Side-chain changes in a minibinder against a DUF2793 protein

An arginine stood out on the target helix at the heart of this site, a positive charge at the edge of a leucine-rich surface. The target was a DUF2793 domain-containing protein from Pseudomonadota, and the binder was a 72-residue minibinder with two helices joined by a loop. All structures here were computed, so every effect on binding is a prediction rather than a measurement.

Target sequence: MPAVNDPCWRDASGVAALELPFRVTLPDGSTRTDPSQWSEDADVLAATGWARSTLTQADIDLLFPAPPAPSWLDAGYQTPDGWRLGWQADDVALLTGLYVLAARANQLGMTQPCVVTDMSGERHTLTFAEFEALMLAYGAARAAASAGGEA

Starting binder: MSPSDRRRKRRLRERMAELLRMAEGVPQGHLRLDREASRRGEEPSKDDVRGKIEEMLRLQDQIAELLKKLRQ

Folding the sequences together gives this model.
Amino acid sequence: MPAVNDPCWRDASGVAALELPFRVTLPDGSTRTDPSQWSEDADVLAATGWARSTLTQADIDLLFPAPPAPSWLDAGYQTPDGWRLGWQADDVALLTGLYVLAARANQLGMTQPCVVTDMSGERHTLTFAEFEALMLAYGAARAAASAGGEA
Amino acid sequence: MSPSDRRRKRRLRERMAELLRMAEGVPQGHLRLDREASRRGEEPSKDDVRGKIEEMLRLQDQIAELLKKLRQ
């Protein structure tokens, strides 16, 4: 695995590569093959838009992407009825916004049902009392999963 | 992954971020109107709360649809 500051090539768009392409088309429409030959001519190399460079950490991340994030976020919260609520930051934000509005509706004496969408995209209709209990269990389970990693 | 696939997924992620910002703003819009009504000695609006809940549900559906496309 290459490291930050190791030599590389960089195209005109700024994209790093470890090896030059075998074939390039020059601005005049001509084609060159075999980078061991065409890259030795500084005028030809410049015409291709490729330049010698060094790797940044961002280059390495694109060339050798990290494995997916830990699965505890991907698992989500499984309700007692068997459906799952996501634990990603976006899921938390959406559920929090719904809870704020539901709590306000409850404070105003409204009987508005609470609707949540699970990880499969299916809707579930809850009373406010059920939704509140769900959010408490959801938050507690998420905090526990975060502290211990994957359960 | 091809360059065109990368551009497509980037656009979908940008659209989803926009929808999430809208969804985060829905309860804040209610709280702002509620504070204004309170300053005028007026009752909080049940119609506003109901409308905001409906708006959140519509945004949730749109976000769910984008998540399905991102998983393709």
């Amino acid at each position: 695995m290459p490291a930050v500051n190791d030599p590389c090539w960089r195209d005109a768009s700024g994209v790093a590569a470890l090896e030059l392409p075998f074939r390039v088309t020059l601005p005049d429409g001509s084609t060159r093959t075999d980078p061991s030959q065409w890259s030795e001519d500084a005028d030809v190399l410049a015409a291709t838009g490729w330049a010698r460079s060094t790797l940044t950490q961002a280059d390495i991340d694109l060339l050798f992407p990290a494995p997916p994030a830990p699965s505890w976020l991907d698992a989500g919260y499984q309700t007692p009825d068997g459906w799952r609520l996501g634990w990603q930051a976006d899921d938390v934000a959406l559920l929090t916004g719904l809870y704020v509005l539901a709590a306000r509706a409850n404070q105003l004496g409204m009987t508005q049902p609470c609707v949540v969408t699970d990880m499969s995209g299916e809707r579930h209709t809850l009373t406010f009392a059920e939704f509140e209990a769900l959010m408490l269990a959801y938050g507690a389970a998420r905090a526990a999963a975060s502290a211990g990693g994957e359960a | 992954m091809s360059p065109s696939d990368r551009r497509r997924k980037r656009r979908l992620r940008e659209r989803m971020a926009e929808l999430l910002r809208m969804a985060e703003g829905v309860p804040q819009g209610h709280l702002r109107l509620d504070r204004e009504a309170s300053r005028r000695g007026e009752e909080p609006s049940k119609d506003d709360v109901r409308g905001k809940i409906e708006e959140m549900l519509r945004l949730q559906d749109q976000i769910a649809e984008l998540l399905k496309k991102l998983r393709q």

That arginine, target R104, formed a salt bridge with D34 on the binder's first helix. The second helix lay along target L94, L98, L101 and M110, while its D61 paired with target R123. Each candidate was made from, and compared with, the current lead, initially the starting binder.

1. P27->K and D34->F in the first helix came with R58->E in the second. P27 had rested on target V100 and L101, D34 had paired with R104, and R58 had no lasting partner. The candidate ranked far lower and was dropped. It could not be placed reliably on the target, so its contacts were unknown. Losing the salt bridge was a plausible cause, but no change was isolated.

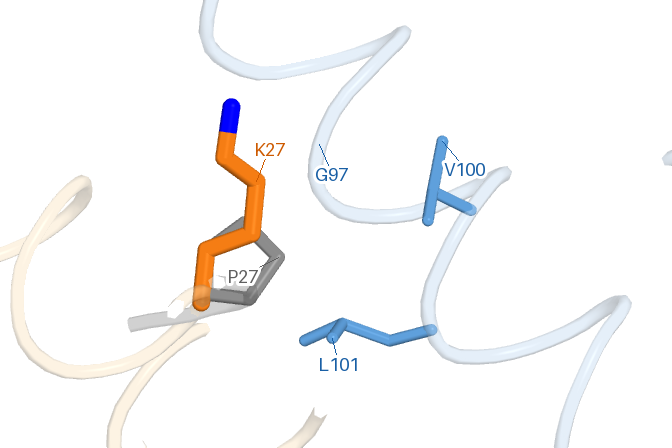
Binder P27->K near target G97, V100 and L101, with the old side chain gray, the new one orange and target residues blue. Here and below, any dashes link polar atoms that lie close in one sampled model; a bond that most other predictions lack is treated as absent in the text.

2. L67->R replaced a second-helix leucine that made no consistent contact with the target. Predicted affinity was much higher, and this became the current lead. R67 formed a salt bridge with target D91. Nearby, binder Q60 gained a hydrogen bond to the backbone of target T117 while leaving L98. Placing a positive charge beside an acidic patch probably drove the gain.

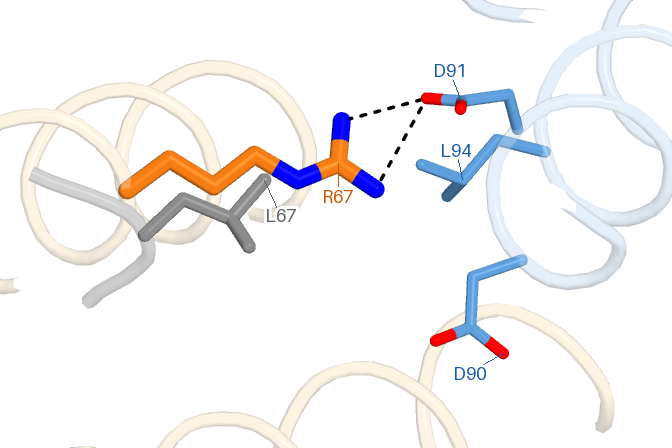
Binder L67->R beside target D90, D91 and L94.

3. E43->D shortened an acidic loop residue that had no regular partner on the target. The ranking was essentially unchanged, and E43 stayed. The aspartate found no partner either, so keeping the same charge at an unengaged position presumably altered little.

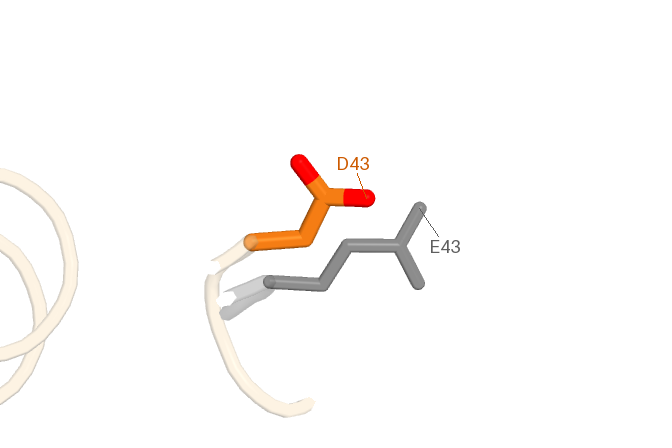
Binder E43->D, with no target residue near enough to be drawn.

4. L20->A trimmed a first-helix side chain that lay against target D90 and L94. The change was predicted to stabilize the complex and was carried forward. A20 still touched D90, binder M56 and Q60 now met L94, and R67 extended its pairing to D90. The smaller residue may have made room for the second helix to settle, outweighing contacts lost at target V100 and L101.

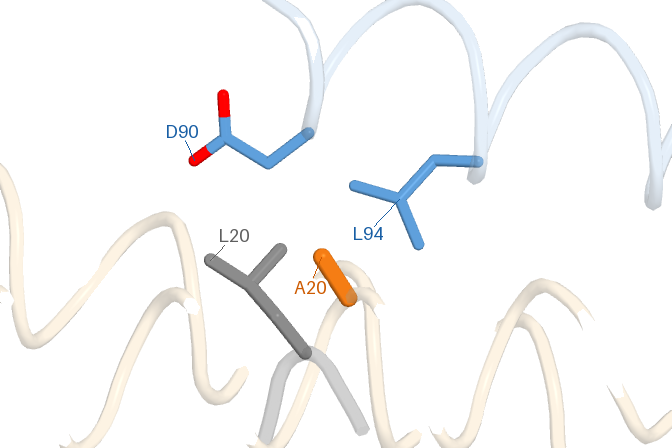
Binder L20->A beside target D90 and L94.

5. M16->I put a branched side chain in the first helix, where methionine had only grazed target D90. Predicted affinity stayed about level, and the current lead was retained. Isoleucine made the same marginal contact, which suggested that this exchange alone had little effect on the interface.

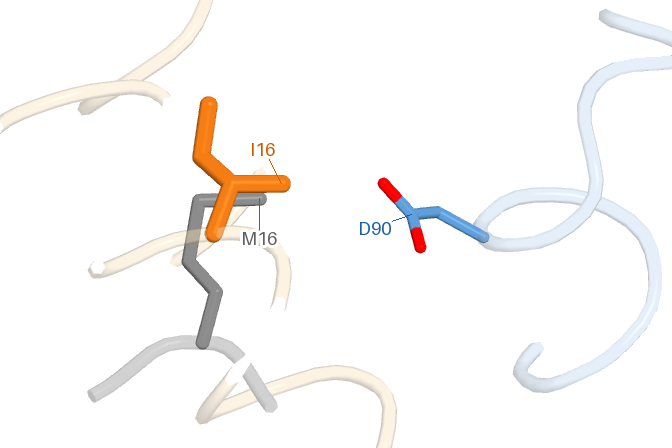
Binder M16->I near target D90.

6. A23->G and V26->E in the first helix accompanied M56->R in the second. A23 and V26 had brushed target L94 and L101, respectively, while M56 had sat on L94, G97 and L98. The combination was expected to reduce affinity sharply and was discarded. The binder shifted, G23 and E26 held no contact, and R56 lay on G97, L98 and L101. Charge among these leucines was probably costly, and glycine may have loosened the helix, but the effects could not be separated.

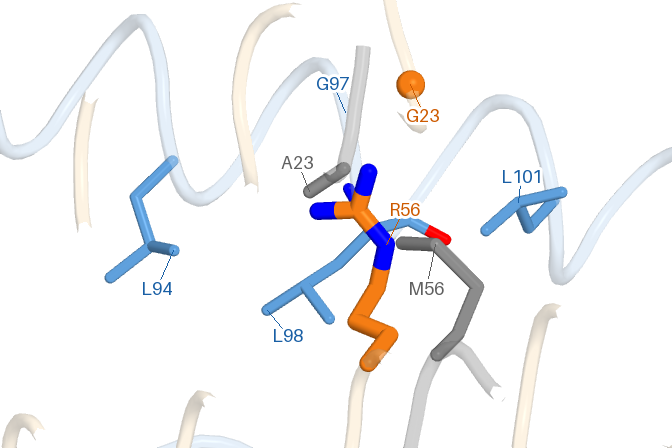
Binder M56->R and A23->G near target L94, G97, L98 and L101, with the old binder laid onto the new pose.

7. R71->V removed a charge near the end of the second helix, where arginine had lightly touched target M119 and S120. The candidate ranked alongside the current lead and was not adopted. Valine did not engage the target, implying that the arginine's glancing contact had contributed little at this stage.

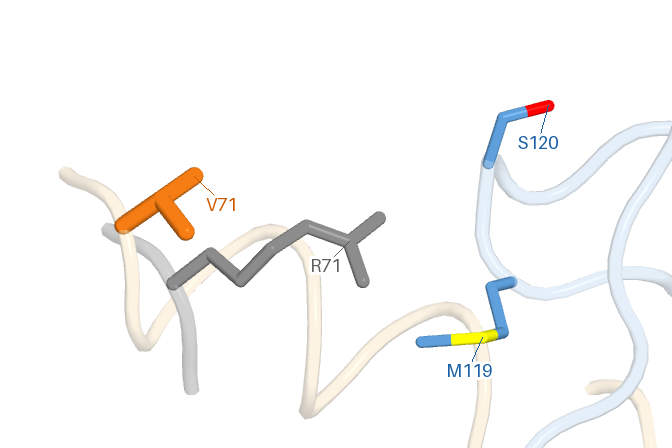
Binder R71->V near target M119 and S120.

8. P3->L, early in the first helix, was combined with M56->H and L57->Q in the second. P3 had no stable contact, M56 had covered target L94, G97 and L98, and L57 had met L98 and V115. The set was predicted to destabilize the complex and was left behind. H56 kept methionine's neighbors, added L101 and hydrogen-bonded to the L94 backbone, but Q57 lost L98 and binder R67 lost its bridge to D90. Polar groups may have suited this greasy patch poorly, since burying them means stripping away water.

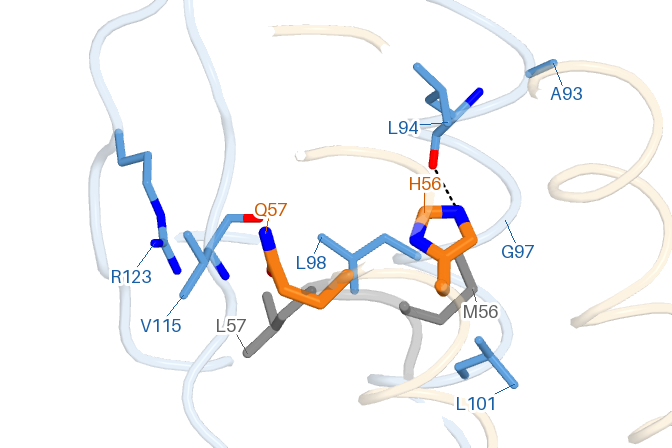
Binder M56->H and L57->Q among target L94, G97, L98, L101 and V115.

9. P44->D replaced the loop proline that leaned on target R104 and L108. Predicted affinity was far lower, so proline stayed. Despite its complementary charge, D44 made no lasting contact with R104 or anything else on the target. The binder moved, and its P27 and H30 lost target V100 and L101, respectively. Proline likely supplied both a nonpolar surface and a rigid loop that positioned the helices.

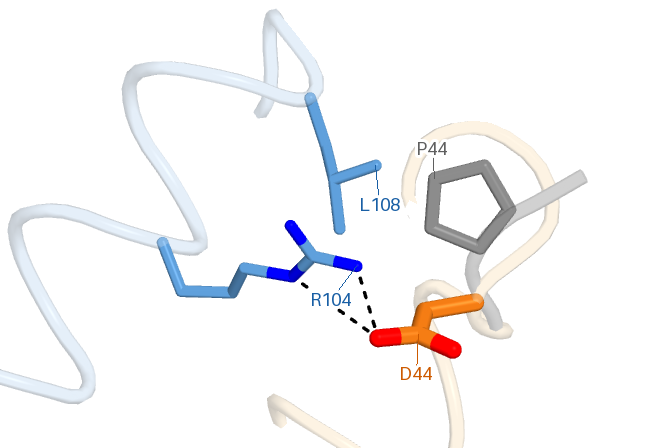
Binder P44->D near target R104 and L108.

10. P27->V in the first helix joined L57->F and L59->H in the second. P27 had contacted target G97, V100 and L101, L57 had contacted L98 and V115, and L59 had skimmed L94. No clear change in affinity was expected, and none of the three was kept. F57 retained leucine's partners and added target C114, V27 lost L101, and H59 remained peripheral. Gains and losses may have canceled, although position 57 appeared able to hold a larger hydrophobic group.

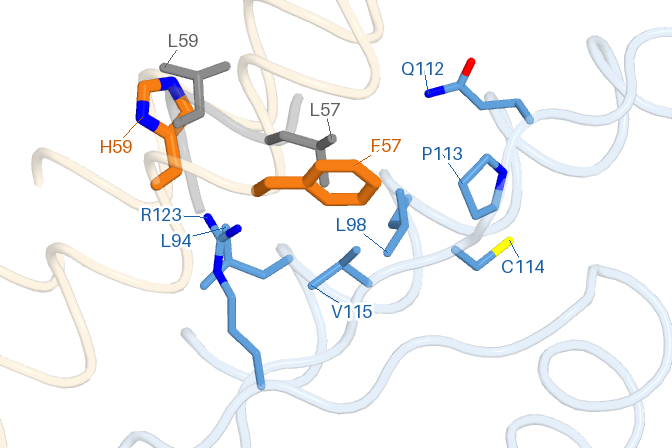
Binder L57->F and L59->H near target L94, L98, C114 and V115.

11. R67->K exchanged one basic residue for another at the second-helix position paired with target D90 and D91. The candidate ranked about the same, leaving the current lead in place. Lysine bridged the same aspartates, so positive charge seemed to matter more than the particular shape of arginine.

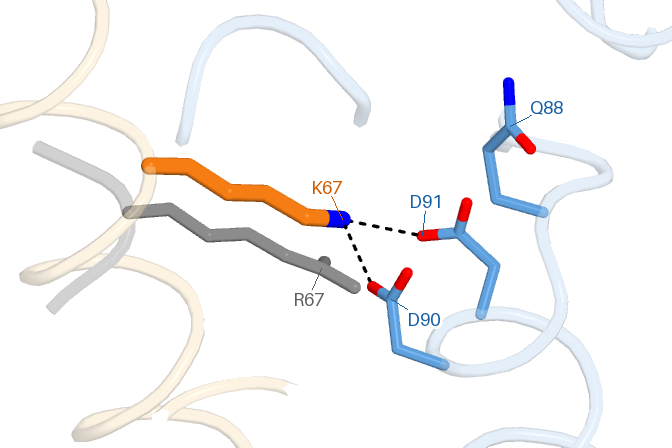
Binder R67->K beside target Q88, D90 and D91.

12. M16->I, P27->K and R67->K were made together. M16 had grazed target D90, P27 had lain on G97, V100 and L101, and R67 had paired with D90 and D91. The combination was expected to enhance affinity and became the current lead. K27 hydrogen-bonded to target T96 and rested against T96 and G97, I16 settled onto D90, and K67 preserved the salt bridges. Binder R71 also gained a hydrogen bond to the target S120 backbone. Because the changes at 16 and 67 had each been neutral alone, K27 was a likely contributor, though it may have needed them. Its presence here also suggested that it had not been solely responsible for the first candidate's fall.

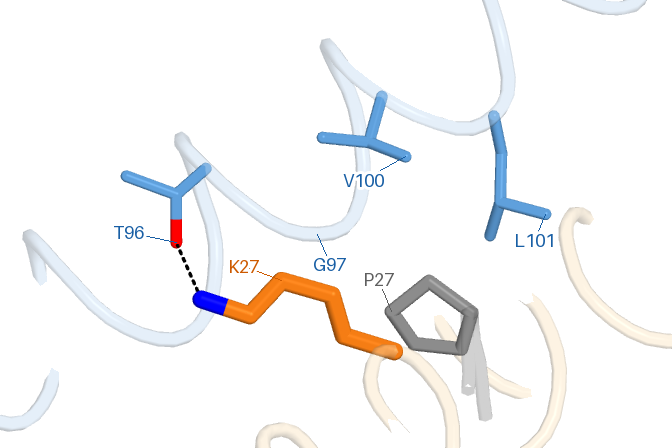
Binder P27->K beside target T96, G97, V100 and L101.

13. K46->W replaced a lysine at the start of the second helix that touched target L108 and M110 and hydrogen-bonded to the L108 backbone. Predicted affinity hardly moved, and lysine was retained. Tryptophan lay against target A105, M110 and Q112, while binder V49 and R50 lost M110. The large ring apparently traded old contacts for others of similar worth.

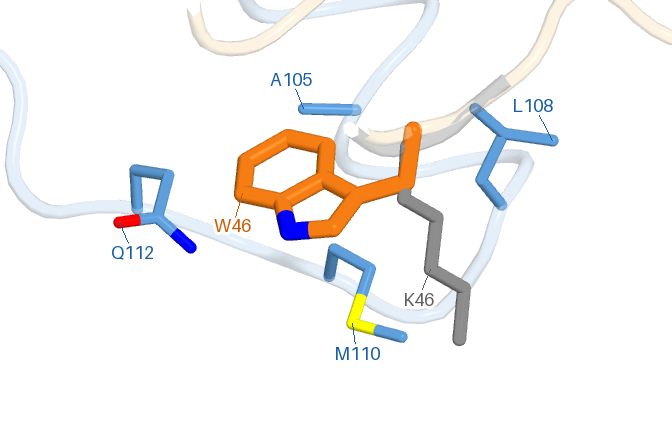
Binder K46->W among target A105, L108, M110 and Q112.

14. P3->M and A23->F in the first helix came with R50->W in the second. P3 had been unengaged, A23 had touched target A93, and R50 had rested on M110. This candidate ranked lower and was set aside. M3 remained free, F23 reached target L94, G97 and L98, and W50 met Q112, but binder I16 and A20 both lost D90. The phenyl ring may have wedged the first helix away, although the other changes could have shared the blame.

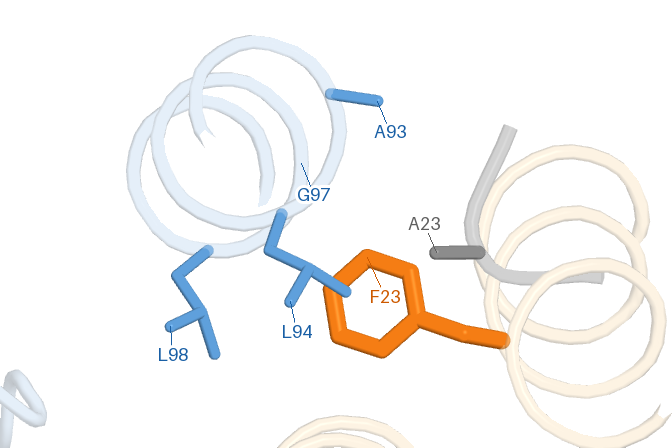
Binder A23->F near target A93, L94, G97 and L98.

15. I53->S put a small polar residue in the second helix, where isoleucine had contacted target L101 and Q112. The complex was predicted to be about as stable as before, and I53 stayed. Serine gave up L101 but hydrogen-bonded to Q112, which may have compensated at this border between nonpolar and polar surface.

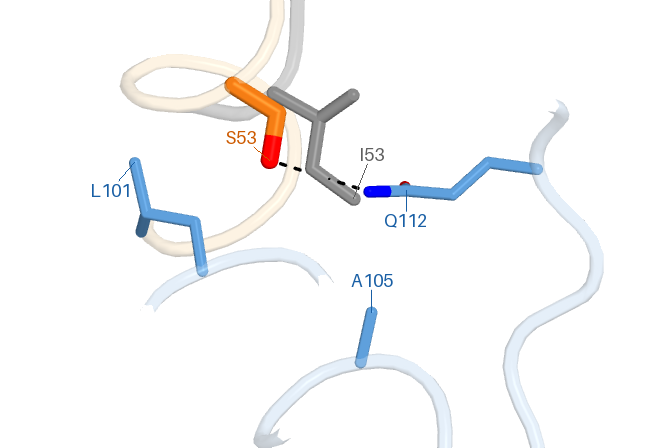
Binder I53->S near target L101, A105 and Q112.

16. H30->L replaced a first-helix histidine lying against target L101 and R104. The ranking was much the same, and the change was not kept. Leucine held those neighbors and added V100, and binder E43 paired with R104, but K27 lost its hydrogen bond to target T96. These shifts plausibly offset one another.

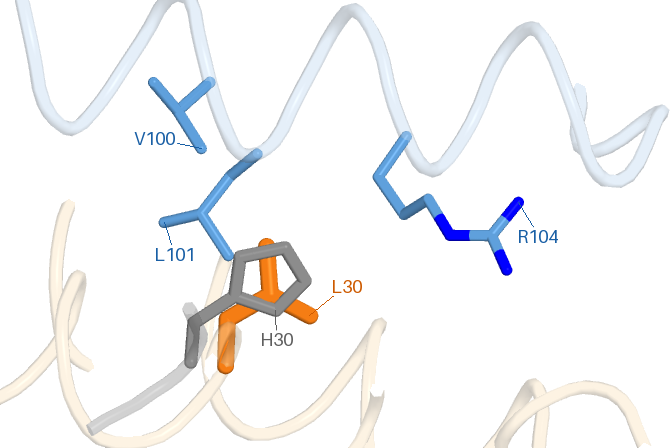
Binder H30->L beside target V100, L101 and R104.

The best design overall was candidate 12, which differed from the start by M16->I, L20->A, P27->K and L67->K. It ranked far higher than the starting binder, and its interface was modeled with confidence.

Final binder: MSPSDRRRKRRLRERIAELARMAEGVKQGHLRLDREASRRGEEPSKDDVRGKIEEMLRLQDQIAELKKKLRQ

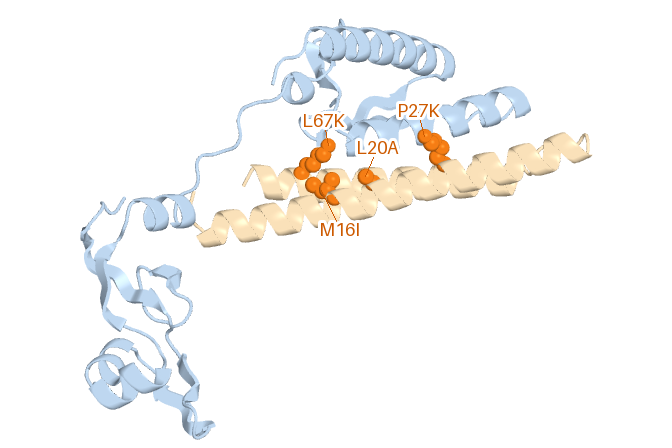
The whole final complex, with the target pale blue, the binder pale orange and side chains that differ from the start as orange spheres.

The predictions favored a positive charge at binder position 67, either arginine or lysine, facing target D90 and D91. They preferred alanine to leucine at position 20 and, less certainly, a small residue at 23. Lysine at 27, reaching target T96, was favored in the company of I16 and K67. At the center, the best design kept hydrophobic M56 and L57 over the target's L94 and L98 patch, with Q60 hydrogen-bonded to the backbone of target V115 and T117. Proline at 44 appeared to support the whole arrangement. Binder D34 and D61 paired with target R104 and R123, although neither was tested alone.

The predictions argued most directly against aspartate in place of the loop proline. Combined changes also cautioned against charged or polar residues at 56 and 57, bulk at 23 and loss of the acid at 34. Positions 30, 43, 46, 53 and 71 tolerated the substitutions tried, but with no predicted gain in affinity.